Designing a nanobody against a Planctomycetaceae monooxygenase

The target is an antibiotic biosynthesis monooxygenase from Planctomycetaceae.

Target sequence: MIYVNVLLTVREAADVPEIRQLLQKQGELSRAEPGCLRFEVYQSKNDSKVFILNEHWESQTALDAHRLAEAYTTIYVPRVLPRVDRVPHPSGLVQ

Starting nanobody, numbered sequentially along the chain: QVQLVESGGGLVQAGGSLRLSCAASGSISSFPIIGWYRQAPGKQREVVATSVNERRTYYADSVKGRFTISRDNDKNTVDLQMNNLKPEDTADYYCRAFEFTGGYDITGYWGQGTQVTVSS

Predicted complex (target, then binder):
């Protein structure tokens, strides 16, 4: 089980509506990928420029495949990443 | 240091063709994702075409059917064949290559750009 929590901060407030829509579409496509156990997109209520991606992958192989799949290569990389600051937090589950 | 050098830009009549090339300082096989982007005056930079390894390609709707991205392992380039060019294709064209660093990071590199002008 691979857990990744990704913090995205949109640089320009004017881009927030489009980034929200792109991340929604990315979430839809990513949840349909083999080995994706969770892909949830959260927007902070305290700062509308801040988004959190909560990702669960069955294996490193599934995550590696995700990084070459449609959502990542046609939405995330070319349209989202140029307009955000990204900090990935690979995580362990605390129970 | 990773360096990308675009070439093949120039002035062309509407309806004409151009072939852009993006040469990498290292092997292009080191970059699972390579794309062509363009920026017209006063507009945001937009993705035109994306090559995912040698297996998948993706195109913006505005160029679909007219542009073809391809990898040439012999020349170590990623090329953009642009056919049936229109005045609205006038822009600076940029190559961007991405490498995966570790299991969770991605690093992108820009070229310097090449100018394409399509006259009506």
């Amino acid at each position: 089980m691979i857990y990744v929590n990704v913090l995205l901060t949109v640089r320009e407030a004017a881009d927030v509506p489009e980034i929200r829509q792109l991340l929604q579409k990315q979430g839809e496509l990513s949840r349909a990928e083999p080995g994706c156990l969770r892909f949830e997109v959260y927007q902070s209520k305290n700062d509308s420029k801040v988004f959190i991606l909560n990702e669960h992958w069955e294996s490193q192989t599934a995550l590696d495949a995700h990084r070459l799949a449609e959502a990542y290569t046609t939405i995330y990389v070319p349209r989202v990443l140029p307009r955000v600051d990204r900090v990935p937090h690979p995580s362990g589950l605390v129970q | 240091q990773v360096q990308l050098v675009e070439s093949g830009g120039g002035l062309v009549q509407a309806g004409g063709s151009l072939r852009l090339s993006c040469a990498a300082s290292g092997s292009i096989s080191s970059f699972p994702i390579i794309g062509w982007y363009r920026q017209a005056p006063g507009k945001q930079r937009e993705v035109v075409a994306t090559s995912v390894n040698e297996r998948r390609t993706y195109y913006a709707d505005s160029v679909k059917g007219r542009f073809t991205i391809s990898r040439d392992n012999d020349k170590n380039t990623v090329d953009l064949q642009m056919n049936n060019l229109k005045p609205e294709d006038t822009a600076d064209y940029y190559c961007r290559a991405f490498e995966f660093t570790g299991g969770y990071d991605i690093t992108g590199y820009w070229g310097q750009g090449t100018q394409v002008t399509v006259s009506s």

Every structure and every verdict on binding here comes from prediction rather than measurement.

Q: What happens when the binder's CDR3 loop receives Phe98Leu/Gly103Asn/Asp105Pro?

A: Predicted affinity falls sharply. Leu98 still rests on target Val77, and Asn103 adds a backbone hydrogen bond to target Arg67, but uncharged Pro105 cannot keep the salt bridge to target Arg86. No single mutation can be blamed.

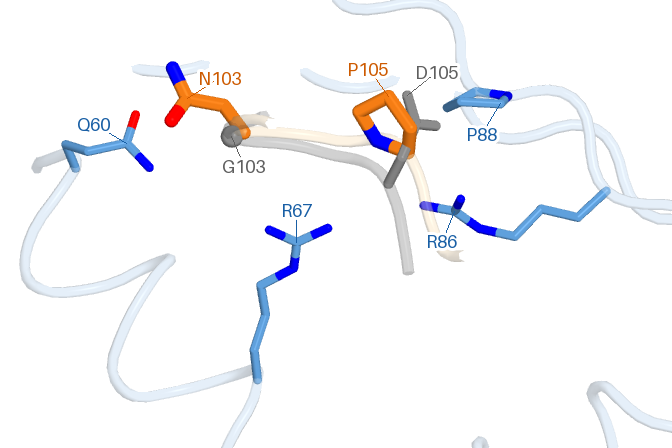
Asp105Pro and Gly103Asn near target Gln60, Arg67 and Arg86, with old side chains gray, new ones orange and target residues blue. Throughout, dashed lines are the polar contacts of just the one model drawn; some don't hold up in repeat predictions, and the text doesn't count them.

Q: How does Phe98Leu/Phe100Val fare in the same loop?

A: This candidate comes out far behind the starting design in the prediction. The binder's Phe100 lies against target Arg67 and Leu68, whereas the smaller valine holds only Leu68. Binder Asp105 also loses its hydrogen bond and salt bridge.

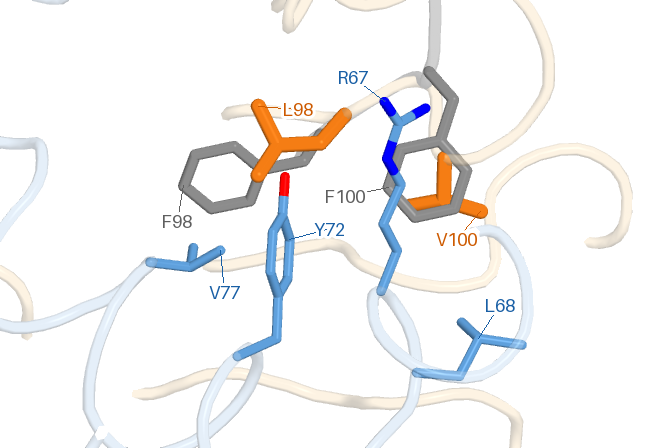
Phe98Leu/Phe100Val beside target Arg67, Leu68, Tyr72 and Val77.

Q: What does Asp105Ala do alone?

A: It is predicted to be very damaging. Alanine only grazes target Arg67 and Arg86, both of which aspartate bonded to, and binder Gly102 loses its backbone hydrogen bond to that same Arg67. The effect may involve the loop's shape as well as its charge.

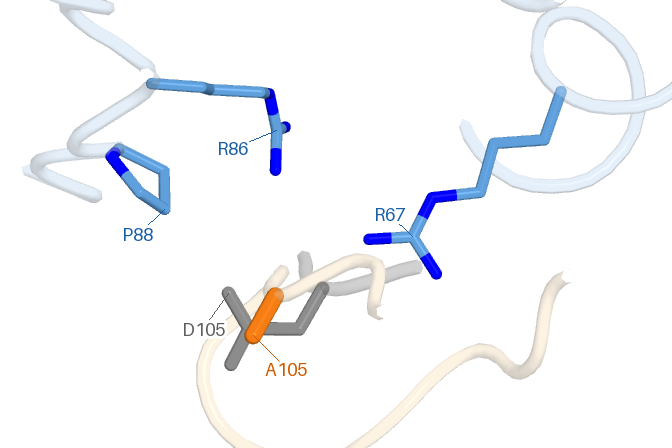
Asp105Ala with target Arg67, Arg86 and Pro88.

Q: And Phe100Ile alone?

A: The candidate is predicted to bind much more weakly. Isoleucine keeps target Arg67 but gives up Leu68, and the binder's salt bridge from Asp105 disappears. A branched hydrophobic side chain seems a poor substitute for the broad ring.

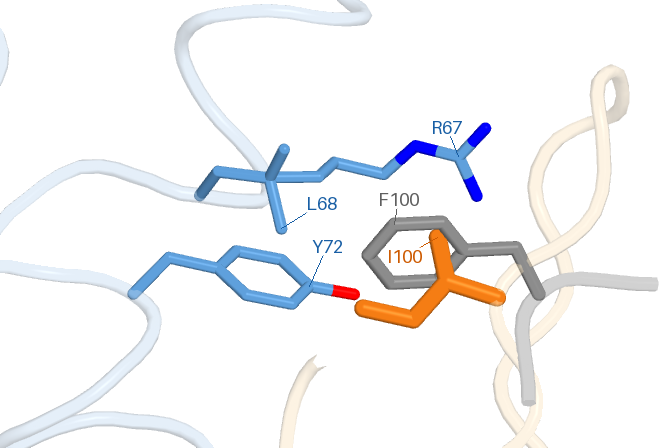
Phe100Ile with target Arg67, Leu68 and Tyr72.

Q: What follows from Arg96Pro/Asp105Leu, both in CDR3?

A: Predicted binding is severely impaired. Leu105 trades the bonds to target Arg67 and Arg86 for contact with target Pro88, while position 96 loses its faint touch on target Pro82. Proline may also strain the base of the loop.

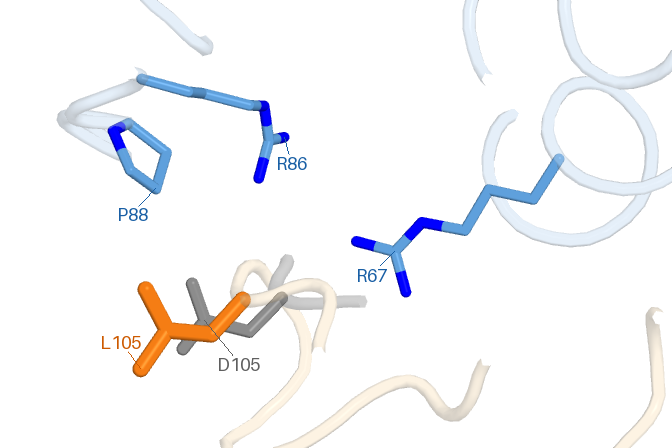
Asp105Leu near target Arg67, Arg86 and Pro88.

Q: How about Tyr58Trp/Phe100Thr, spanning CDR2 and CDR3?

A: Predicted affinity drops steeply. Trp58 sits on target Thr74 as tyrosine did, but small, polar Thr100 hardly reaches target Arg67 and Tyr72. Binder Gly102 and Asp105 lose their bonds to the target, consistent with Phe100 helping to seat the loop.

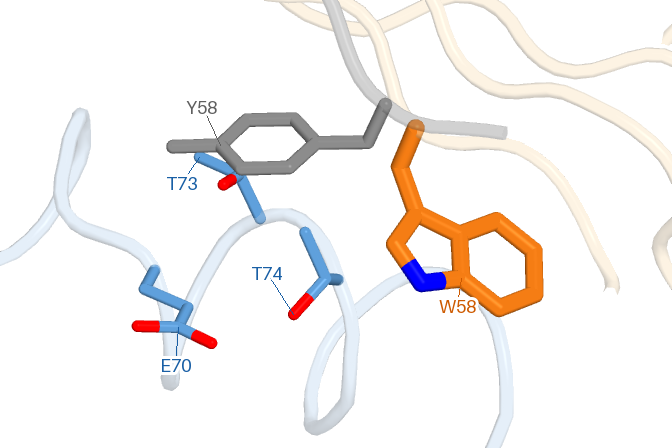
Tyr58Trp beside target Glu70, Thr73 and Thr74.

Q: What is the effect of Asp105Gln/Ile106Met in CDR3?

A: The pair is predicted to be highly damaging. It replaces the binder's partners for target Arg86 and Tyr72, but no reliable bound arrangement emerges, so new contacts cannot explain the result.

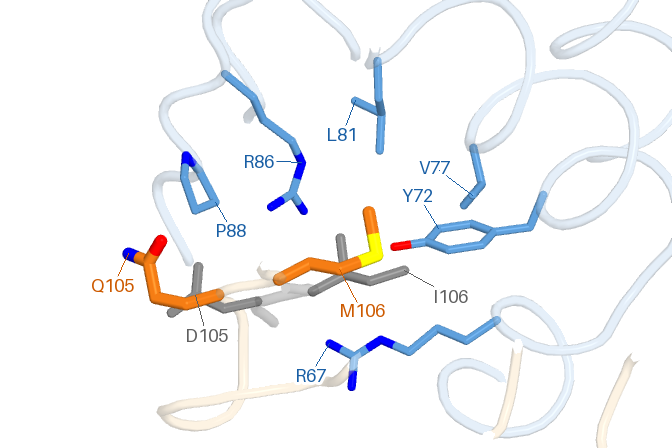
Asp105Gln/Ile106Met with target Arg67, Tyr72, Val77 and Arg86.

Q: What does Gly103Pro do in the middle of CDR3?

A: It is predicted to improve binding, and this candidate becomes the working design. Glycine only brushed target Gln60, Leu63 and Arg67, whereas the proline backbone hydrogen-bonds to Arg67. Proline's rigidity may favor the bound shape. Binder Asp105 loses its salt bridge here too, so that bridge appears dispensable.

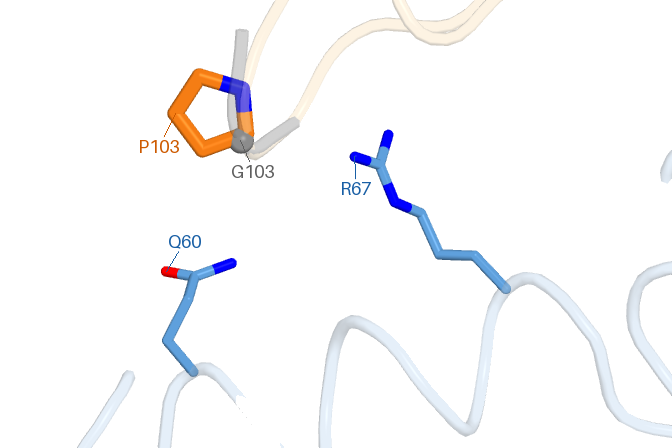
Gly103Pro near target Gln60 and Arg67.

Q: With Pro103 in place, how does Val52Ile/Tyr58Asp fare in CDR2?

A: Predicted affinity rises, and both mutations carry forward. Ile52 keeps target Thr73 but leaves Leu68, and Asp58 stays on target Thr74. Binder Arg56 gains a hydrogen bond to target Thr73, and binder Ile106 reaches target Val77. These gains may outweigh the loss of the binder's Pro103 hydrogen bond, though neither mutation is tested alone.

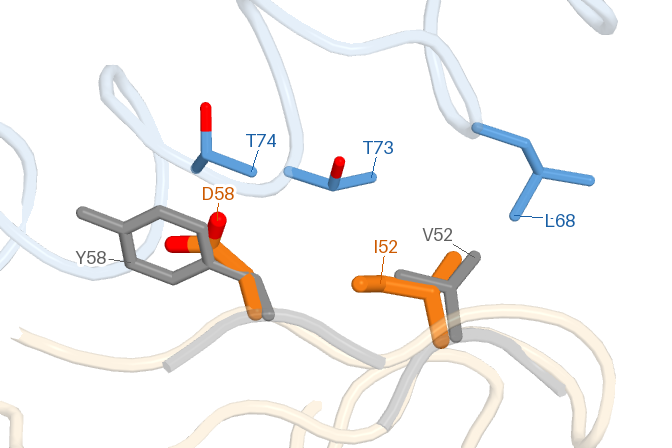
Val52Ile/Tyr58Asp beside target Leu68, Thr73 and Thr74.

Q: What if the working design now takes Asp58Leu/Gly102Tyr?

A: It is predicted to bind far more weakly. Leu58 still meets target Thr74, but Tyr102 lacks glycine's backbone hydrogen bond to target Arg67, and binder Arg56 loses its bond to the backbone of target Leu68. A bulky residue may not suit this part of CDR3.

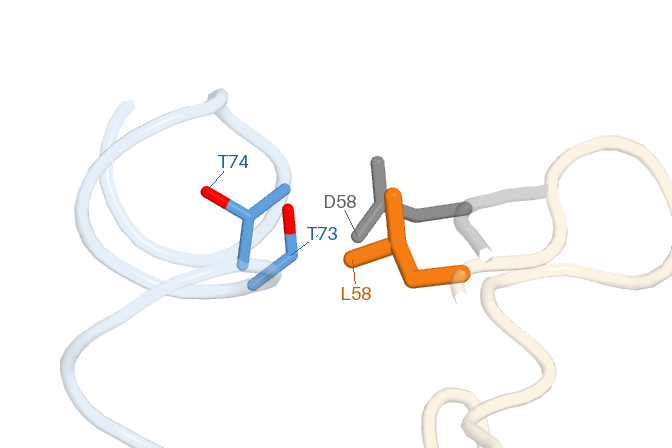
Asp58Leu with target Thr73 and Thr74.

Q: What comes of Ile33Leu in CDR1?

A: It is predicted to be tolerated, with no clear gain, so Ile33 stays. Both isomers lie against target Thr73 and Val77, suggesting that this patch accepts either hydrophobic shape.

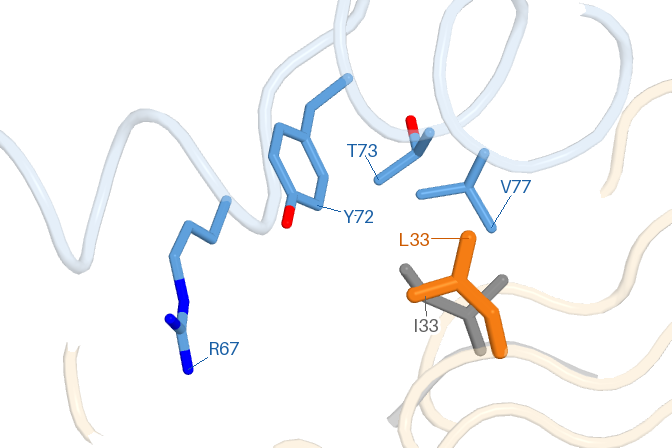
Ile33Leu near target Tyr72, Thr73 and Val77.

Q: How does the working design respond to Asp105Gly?

A: Predicted affinity is about unchanged, and Asp105 is retained. Glycine preserves the backbone hydrogen bond to target Arg67, and binder Pro103 regains its own. With the salt bridge already gone, the backbone may matter most here. Alanine lost that backbone bond, although in a design without Pro103.

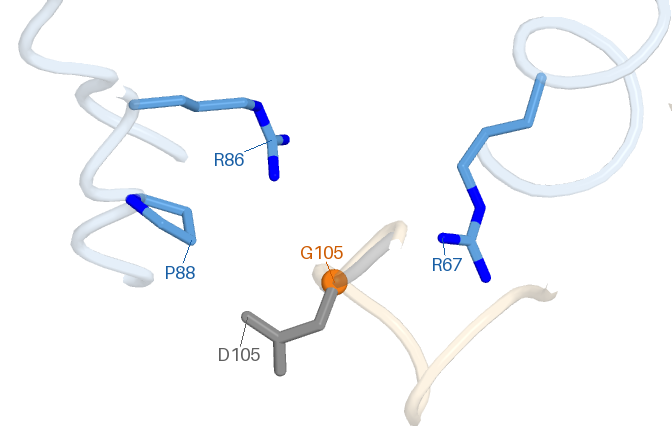
Asp105Gly with target Arg67, Arg86 and Pro88.

Q: What about Arg56Phe in CDR2?

A: This mutation is predicted to impair binding. Arginine hydrogen-bonds to target Thr73 and the backbone of target Leu68. The phenyl ring can make neither bond and finds no lasting contact instead.

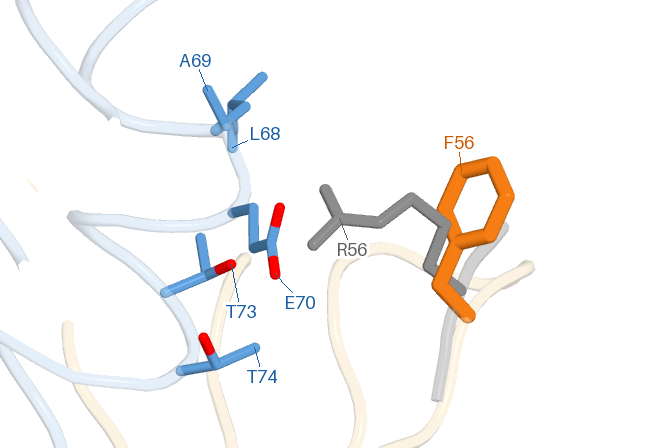
Arg56Phe near target Leu68, Glu70 and Thr73.

Q: Where does Asp58Leu/Pro103Gly/Asp105Ile land?

A: It lands far behind the working design in the prediction. The mutations alter residues facing target Thr74 and Arg67 and undo the earlier proline, but the modelled complex is too uncertain to show which contacts change.

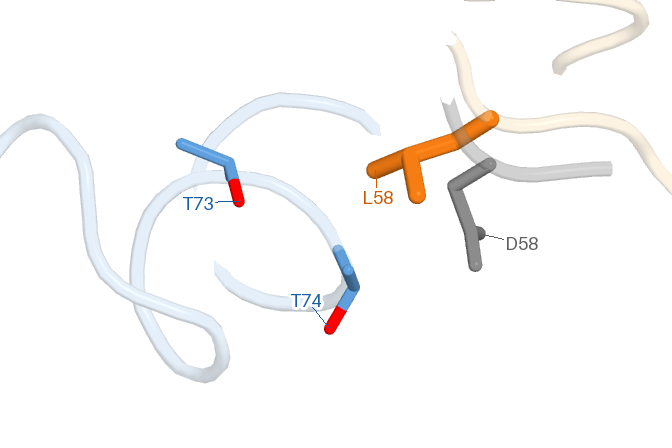
Asp58Leu beside target Thr73 and Thr74.

Q: What does Asn53Ile/Arg96Lys/Tyr104Phe do across CDR2 and CDR3?

A: The combination is predicted to be advantageous, and all three join the working design. Ile53 and Lys96, like their predecessors, only skim target Leu68 and Pro82, respectively. Phe104 keeps target Val4, Leu63 and Pro90 and the backbone bond to target Arg86, and adds target Ile2. Dropping the hydroxyl plausibly suits this nonpolar pocket, but its contribution is not isolated. In the binder's framework, Tyr37 gains target Pro82 while Val47 leaves target Pro78.

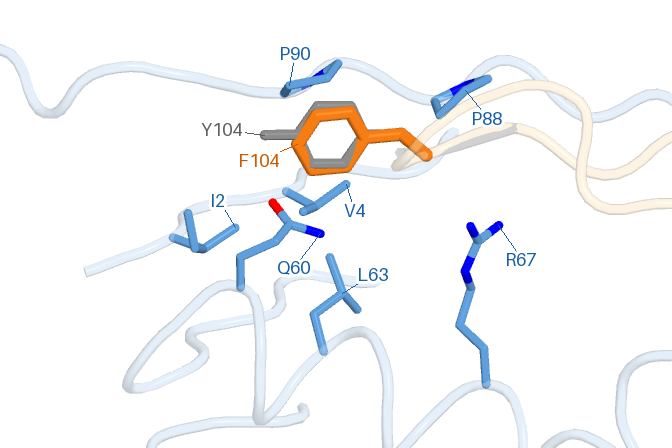
Tyr104Phe among target Ile2, Val4, Leu63 and Pro90.

Q: How does Ile106Phe fare in CDR3?

A: Predicted affinity falls, so Ile106 stays. The ring leaves target Tyr72 and Val77 for target Leu81 and Arg86, perhaps because it is too large for the space isoleucine fills.

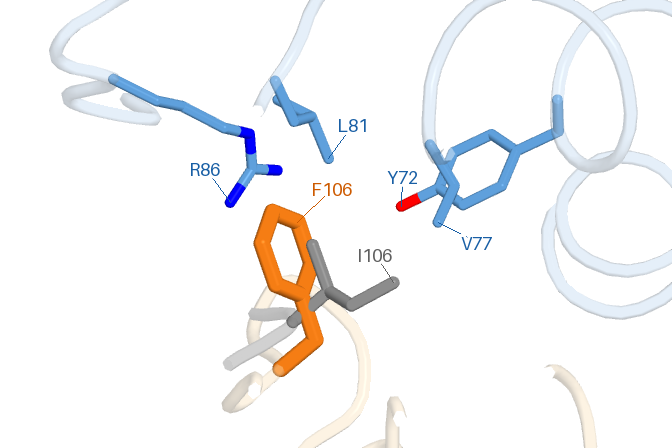
Ile106Phe with target Tyr72, Val77, Leu81 and Arg86.

The best design overall carries Val52Ile/Asn53Ile/Tyr58Asp/Arg96Lys/Gly103Pro/Tyr104Phe. It is predicted to bind far more tightly than the start, with a confidently modelled interface.

Final sequence: QVQLVESGGGLVQAGGSLRLSCAASGSISSFPIIGWYRQAPGKQREVVATSIIERRTDYADSVKGRFTISRDNDKNTVDLQMNNLKPEDTADYYCKAFEFTGPFDITGYWGQGTQVTVSS

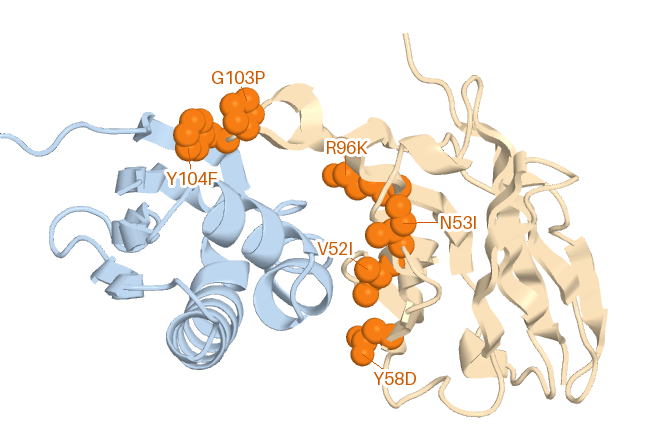
The final complex, with the target pale blue, the binder pale orange and the mutated side chains as orange spheres.

The predictions favor a binder whose CDR3 places Phe100 against target Arg67 and Leu68, and Phe104 in the pocket of target Ile2, Val4, Leu63 and Pro90. They favor proline at binder position 103, with Gly102 and position 105 making backbone hydrogen bonds to target Arg67. Hydrophobic binder residues 33, 98 and 106 cover target Val77, while in CDR2, Ile52 and Asp58 meet target Thr73 and Thr74, and the binder's Arg56 supplies hydrogen bonds.

On the binder, the predictions argue against smaller side chains at 100, phenylalanine at 56 or 106 and, less certainly, bulk at 102. At 105 they favor aspartate, with glycine the only replacement tolerated, and that in a design already carrying Pro103.